A binder that docks against β-strands faces a mixed chemical problem: it must cover exposed nonpolar side chains without stripping water from polar groups that then find no partner. The site considered here, on a DUF4359 domain-containing protein from Cyanophyceae, combined such strands with loops and a stretch of helix. The binder was a nanobody of 117 residues.

Target sequence: MKRLRRWGYPSVVKPQVVKAWGLSAMLGLSGAIALAGIISTPQAAQAYIERVTLFLSRGPEEDYETFLRRAEAITRAAVQRSFDTDLLMTEVIVVVVGENQGLSIPIMEVQVTRNEWRERPDPQYWARYYESAPRLLSF

Starting nanobody: QVQLVESGGGLVQPGGSLRLSCAASRSISSFLMMGWYRQAPGKERESVASHILDDHTSYADSVKGRFTISRDNAKNTVYLQMNSLKPEDTAVYYCTTLSSGRSTPSWGQGTQVTVSS

All structures and changes in binding described here were predicted by computation, and none was measured. Residues are numbered sequentially along each chain, not by an antibody scheme. Each candidate was made from the template, meaning the best design so far, and all mutations were in the nanobody, whose three binding loops are called CDR1, CDR2 and CDR3.

The first candidate combined two CDR1 mutations, Ser29 to Ile and Leu32 to Tyr. The serine had grazed target Gly8, and the leucine had rested against target Tyr130. The variant was predicted to bind the target worse. It yielded no reliable model of the complex, and the loss could not be assigned to either mutation.

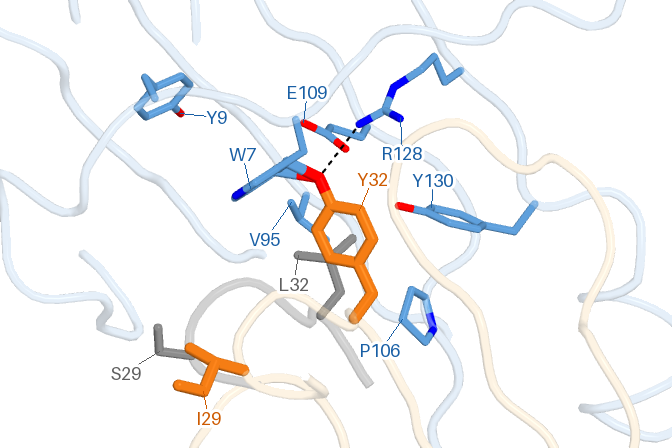
Ser29 to Ile and Leu32 to Tyr, old side chains gray and new ones orange, with target residues including Val95, Pro106 and Tyr130 in blue. Each close-up shows one of several predicted models, with close polar atoms joined by dashes; the discussion ignores those that don't recur across predictions.

Ile52 to Tyr changed a CDR2 residue that lay among target Val97, Ser104 and Pro106. In the calculation, this variant engaged the target less strongly than the template did. Its placement was uncertain, but a pocket suited to a compact aliphatic group may have had no room for a phenol ring.

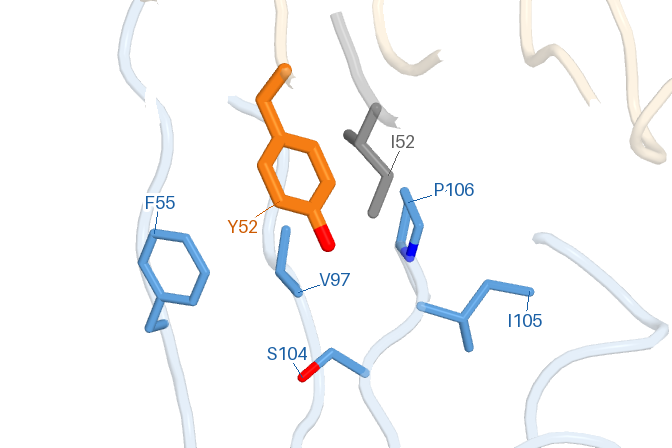
Ile52 to Tyr, with target Phe55, Val97, Ser104 and Pro106.

Ser30 to Phe put an aromatic ring at a CDR1 position that had only brushed target Gly8. The mutation was expected to leave the nanobody about as able to bind, and the template was kept. No dependable geometry emerged; the position was perhaps too peripheral for extra nonpolar surface to matter.

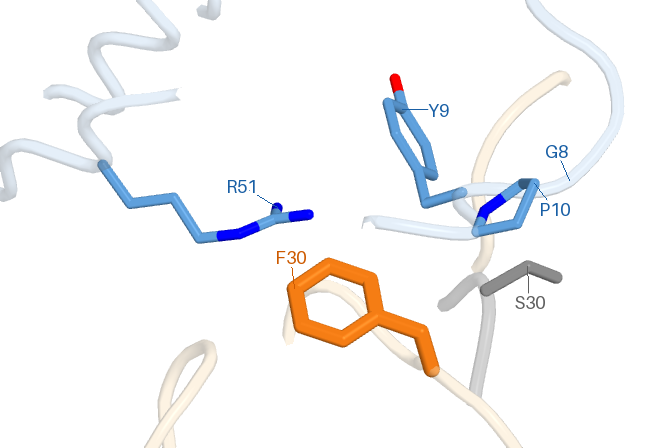
Ser30 to Phe, with target Gly8, Tyr9, Pro10 and Arg51.

Leu32 to Thr shortened the CDR1 side chain lying on target Tyr130 and gave it a hydroxyl. The prediction was a probable impairment. The new contacts could not be established, though a small polar residue would plausibly cover the aromatic ring less well than leucine.

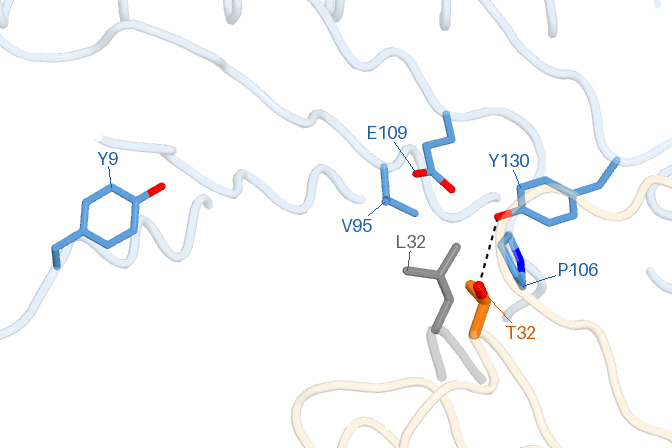
Leu32 to Thr, with target Val95, Pro106 and Tyr130.

Met33 to Ile altered the adjacent CDR1 residue, which leaned on target Pro106. The variant was computed to bind worse, and its bound arrangement remained in doubt. Both residues are hydrophobic, so the likelier cause was shape: methionine is long and pliable, whereas isoleucine branches close to the backbone.

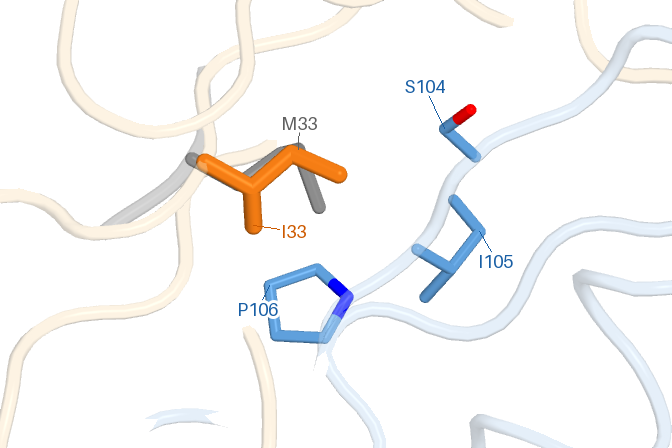
Met33 to Ile, overlaid on the template's pose, with target Ser104, Ile105 and Pro106.

Thr104 to Lys lengthened a CDR3 residue that had scarcely reached target Glu131. The variant was predicted to engage the target more strongly than the template did, and it became the new template. The lysine lay against Glu131, probably helped by its reach and opposite charge, while binder Ser103 stopped packing there. Elsewhere, binder Ser47 gained a hydrogen bond to the backbone of target Leu136, binder Ser58 met target Leu103, and the backbone of binder Gly101 bonded to target Glu109.

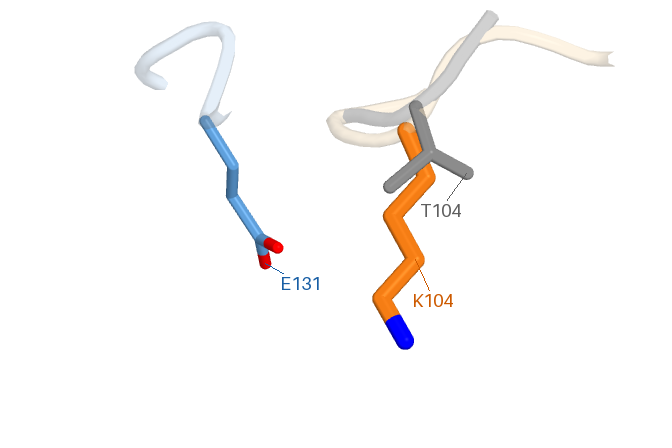
Thr104 to Lys, with target Glu131.

Asp55 to Ile removed a charge from a CDR2 position with no lasting target contact. The change was expected to leave the nanobody less able to bind. There was no trustworthy model, and contacts did not explain the result. Aspartate often suits turns that accommodate isoleucine poorly, so the loop itself may have suffered.

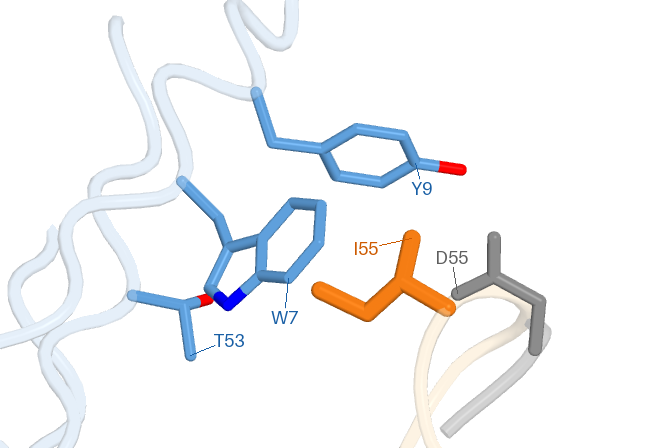
Asp55 to Ile, with target Trp7, Tyr9 and Thr53.

Leu53 to Gln in CDR2 came together with Pro105 to Gly in CDR3. The leucine had packed against target Thr53, and the proline against target Ser132. The computed outcome was a probable improvement, and a large one, so both mutations entered the template. Gln53 only grazed Thr53, and Gly105 held no steady contact. Binder Ala60 now touched target Leu103, while binder Ser103 lost its packing against target Arg128. These modest changes hardly explained the gain. A more polar side chain or a freer loop might have let the nanobody settle better, but neither mutation could be credited alone.

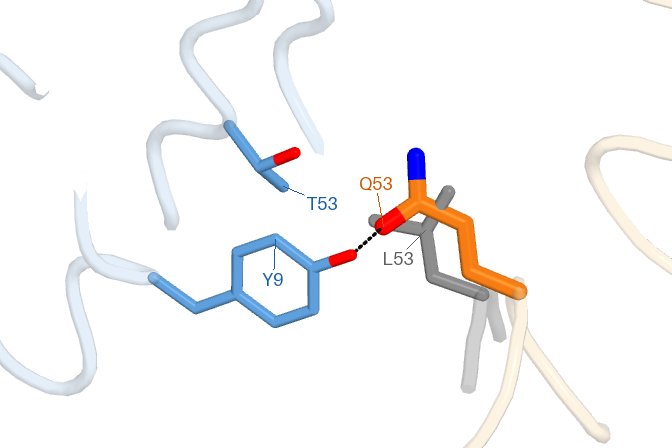
Leu53 to Gln, with target Tyr9 and Thr53.

Leu32 to Ile moved a single methyl branch in a CDR1 residue that now touched target Val95 and Pro106. The variant was modelled as binding worse. Isoleucine kept the contact with Val95 but lost Pro106, suggesting that this position depended on leucine's shape as well as its hydrophobicity.

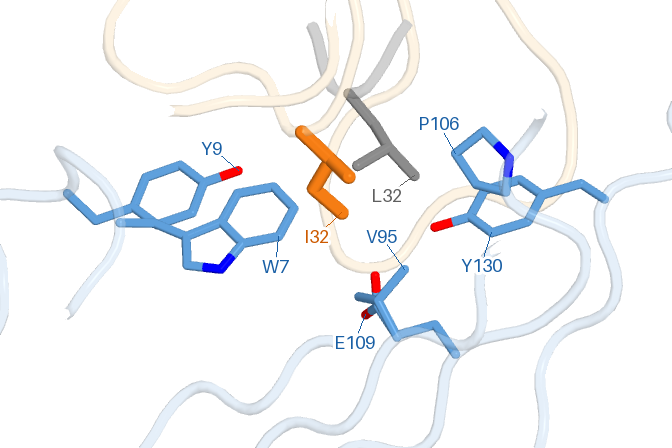
Leu32 to Ile, with target Val95, Pro106 and Tyr130.

Ser58 to Val replaced a CDR2 residue that nestled against target Leu103 and Ser104 and hydrogen-bonded to the latter's backbone. By prediction, the variant engaged the target far less strongly than the template did. It could not be placed with confidence. Valine has no hydroxyl, so it probably forfeited the bond while adding bulk where the chains ran close together.

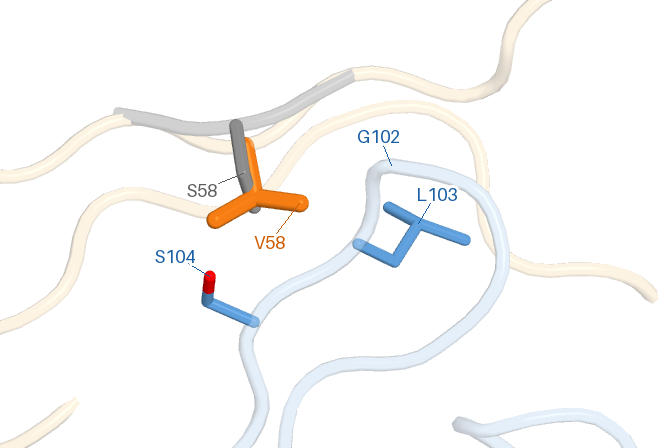
Ser58 to Val, overlaid on the template's pose, with target Gly102, Leu103 and Ser104.

Gly105 to Leu restored a side chain at a CDR3 position that had no persistent contact. This was expected to leave the nanobody less able to bind. The leucine merely skimmed target Ser132 and Leu136. Binder Gln53 and Ser103 gained packing against target Thr53 and Arg128 respectively, but binder Met33 lost target Ile105. Glycine's small size or backbone freedom may have been worth more than these additions.

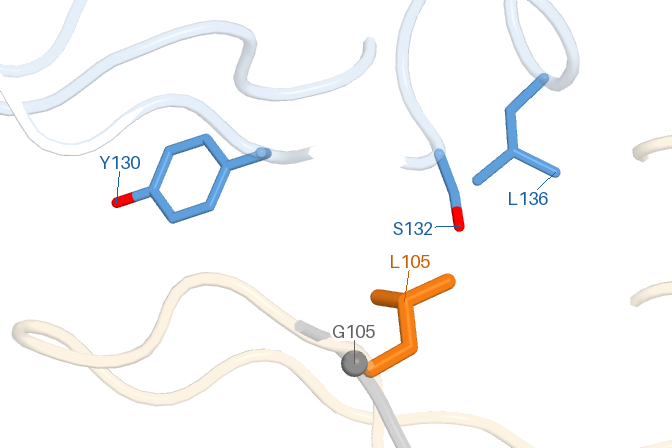
Gly105 to Leu, with target Tyr130, Ser132 and Leu136.

Ser100 to Tyr enlarged a CDR3 residue whose hydroxyl had bonded to target Glu109. The calculation indicated a probable improvement, and the mutation joined the template. The tyrosine gave up that bond and lay on target Val95, while binder Ile52 gained packing against target Ile105 and binder Gln53 against target Thr53. Covering nonpolar surface apparently outweighed a hydrogen bond that water could also supply.

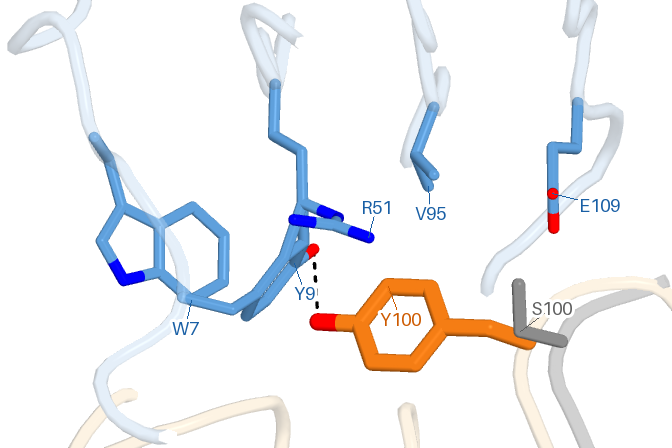
Ser100 to Tyr, with target Arg51, Val95 and Glu109.

Gly101 to Ala added one methyl group where the CDR3 backbone hydrogen-bonded to target Glu109 and Arg128. The variant was predicted to bind far worse. Alanine kept the bond to Glu109 and touched target Arg128 and Tyr130, but the bond to Arg128 disappeared, as did one from binder Ser103 to the backbone of target Tyr129. Binder Met33 also lost target Tyr130, and binder Ile52 lost target Ile105. The methyl probably displaced a closely fitted loop, with effects that spread across the interface.

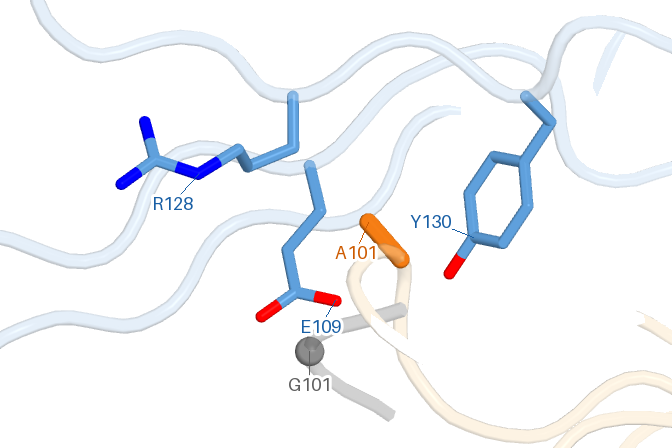
Gly101 to Ala, with target Glu109, Arg128 and Tyr130.

Met34 to Thr changed a CDR1 residue without a regular partner on the target. As modelled, the variant engaged the target about as strongly as the template did, and it was not retained. Threonine found no partner either, consistent with a position outside the interface.

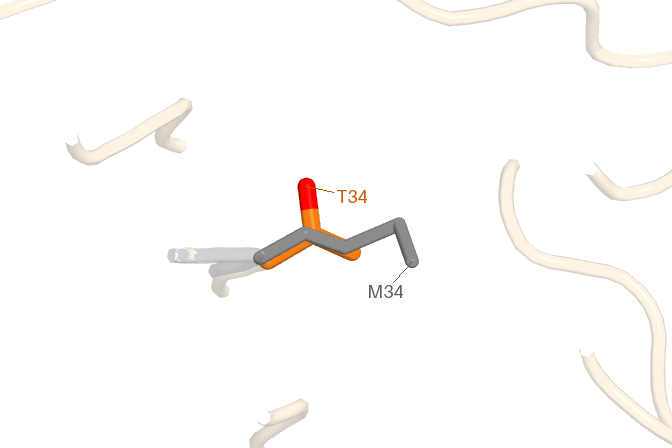
Met34 to Thr, with no target residue near enough to draw.

Ser30 to Gly removed a CDR1 side chain that by now made no steady contact. The nanobody was expected to remain about as able to bind, and the template stood. Glycine likewise stayed clear of the target. Since phenylalanine had also been tolerated here, side-chain size seemed to matter little.

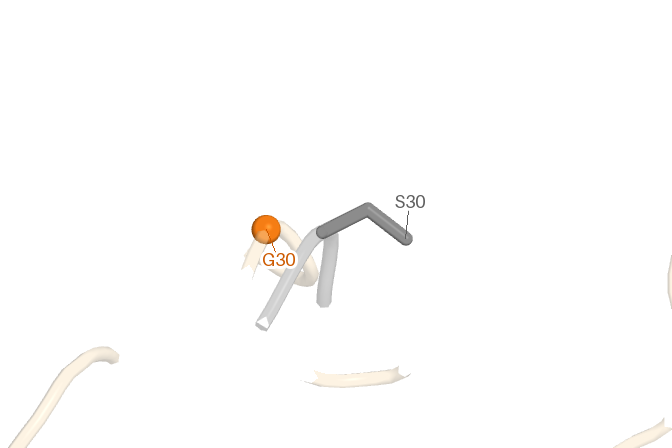
Ser30 to Gly, with no target residue in drawing range.

Leu32 to Val and Met33 to Val shortened two CDR1 neighbours at once. The leucine had covered target Val95 and Pro106, and the methionine target Pro106 and Tyr130. The prediction was a probable impairment, and a severe one. No reliable structure resulted and the two effects could not be separated, but the loss agreed with earlier results for β-branched residues at each position.

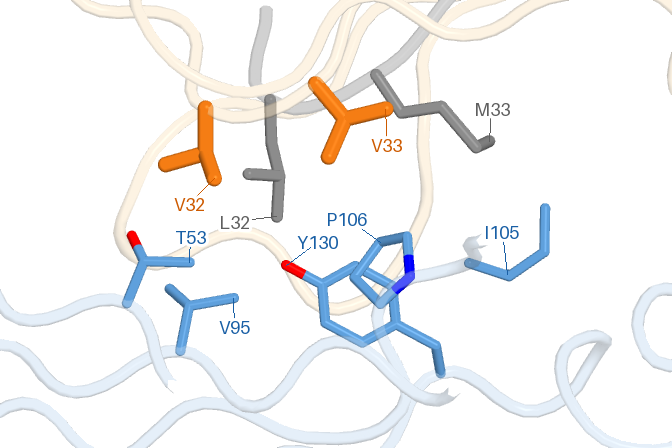
Leu32 to Val and Met33 to Val, with target Val95, Pro106 and Tyr130.

Ser50 to Gly in CDR2 was paired with Tyr100 to Lys in CDR3. The serine had hydrogen-bonded to the backbone of target Ser104, and the tyrosine had covered target Val95. The variant was computed to bind far worse. Glycine made no lasting contact, lysine only brushed target Arg51 and Glu109, and binder Gln53 lost its packing against target Thr53. The missing hydroxyl, the missing ring or both could have been responsible.

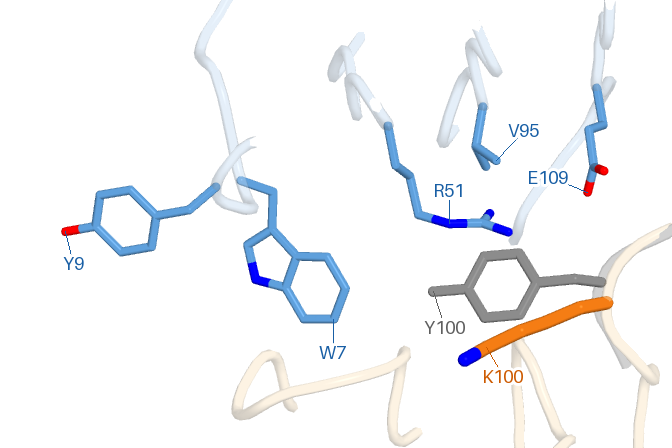
Tyr100 to Lys, with target Arg51, Val95 and Glu109.

Phe31 to Leu exchanged an aromatic CDR1 side chain, which had no consistent target contact, for an aliphatic one. The variant was predicted to engage the target about as strongly as the template did, and it was not adopted. Leucine also stayed out of the interface, which probably explained the indifference.

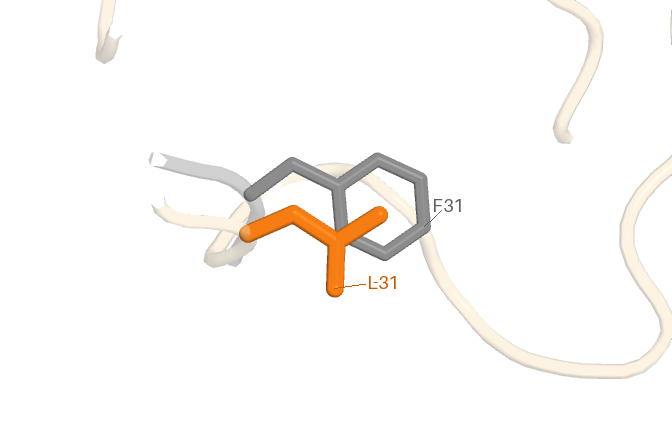
Phe31 to Leu, with no target residue close enough to show.

The best design overall carried Leu53 to Gln, Ser100 to Tyr, Thr104 to Lys and Pro105 to Gly. It was predicted to bind far better than the starting nanobody, and its interface was modelled with confidence.

Final nanobody: QVQLVESGGGLVQPGGSLRLSCAASRSISSFLMMGWYRQAPGKERESVASHIQDDHTSYADSVKGRFTISRDNAKNTVYLQMNSLKPEDTAVYYCTTLSYGRSKGSWGQGTQVTVSS

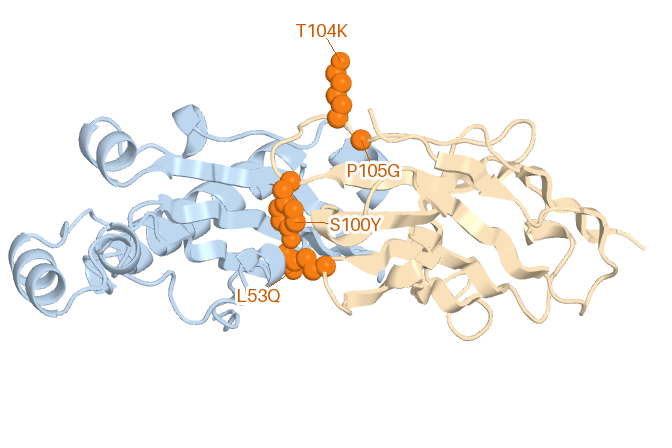
The whole final complex, with the target pale blue, the nanobody pale orange and the side chains that differ from the start as orange spheres.

The predictions favored a binder that combined fitted nonpolar packing with small residues at its hydrogen-bonding sites. The target's patch of Val95, Val97, Pro106 and Tyr130 was covered by binder Leu32, Met33, Ile52, Leu98 and Tyr100. Leucine was preferred at 32, a long flexible chain at 33, a compact aliphatic group at 52 and an aromatic ring at 100; Leu98 was never varied. Beside this patch, binder Ser50 and Ser58 offered small hydroxyl groups to the backbone of target Ser104, although only Ser58 was tested alone.

In CDR3, the predictions favored glycine at 101 and 105, and lysine at 104 next to target Glu131. Gln53 in CDR2, which in the final model touched target Trp7 and hydrogen-bonded to target Thr53, was supported only in company with binder Gly105. The mutations tried at binder positions 30, 31 and 34 made little difference. The changes to avoid, by these predictions, were β-branched residues at 32 and 33, a bulky ring at 52, isoleucine in place of Asp55, and added bulk at 105 and especially at 58 and 101.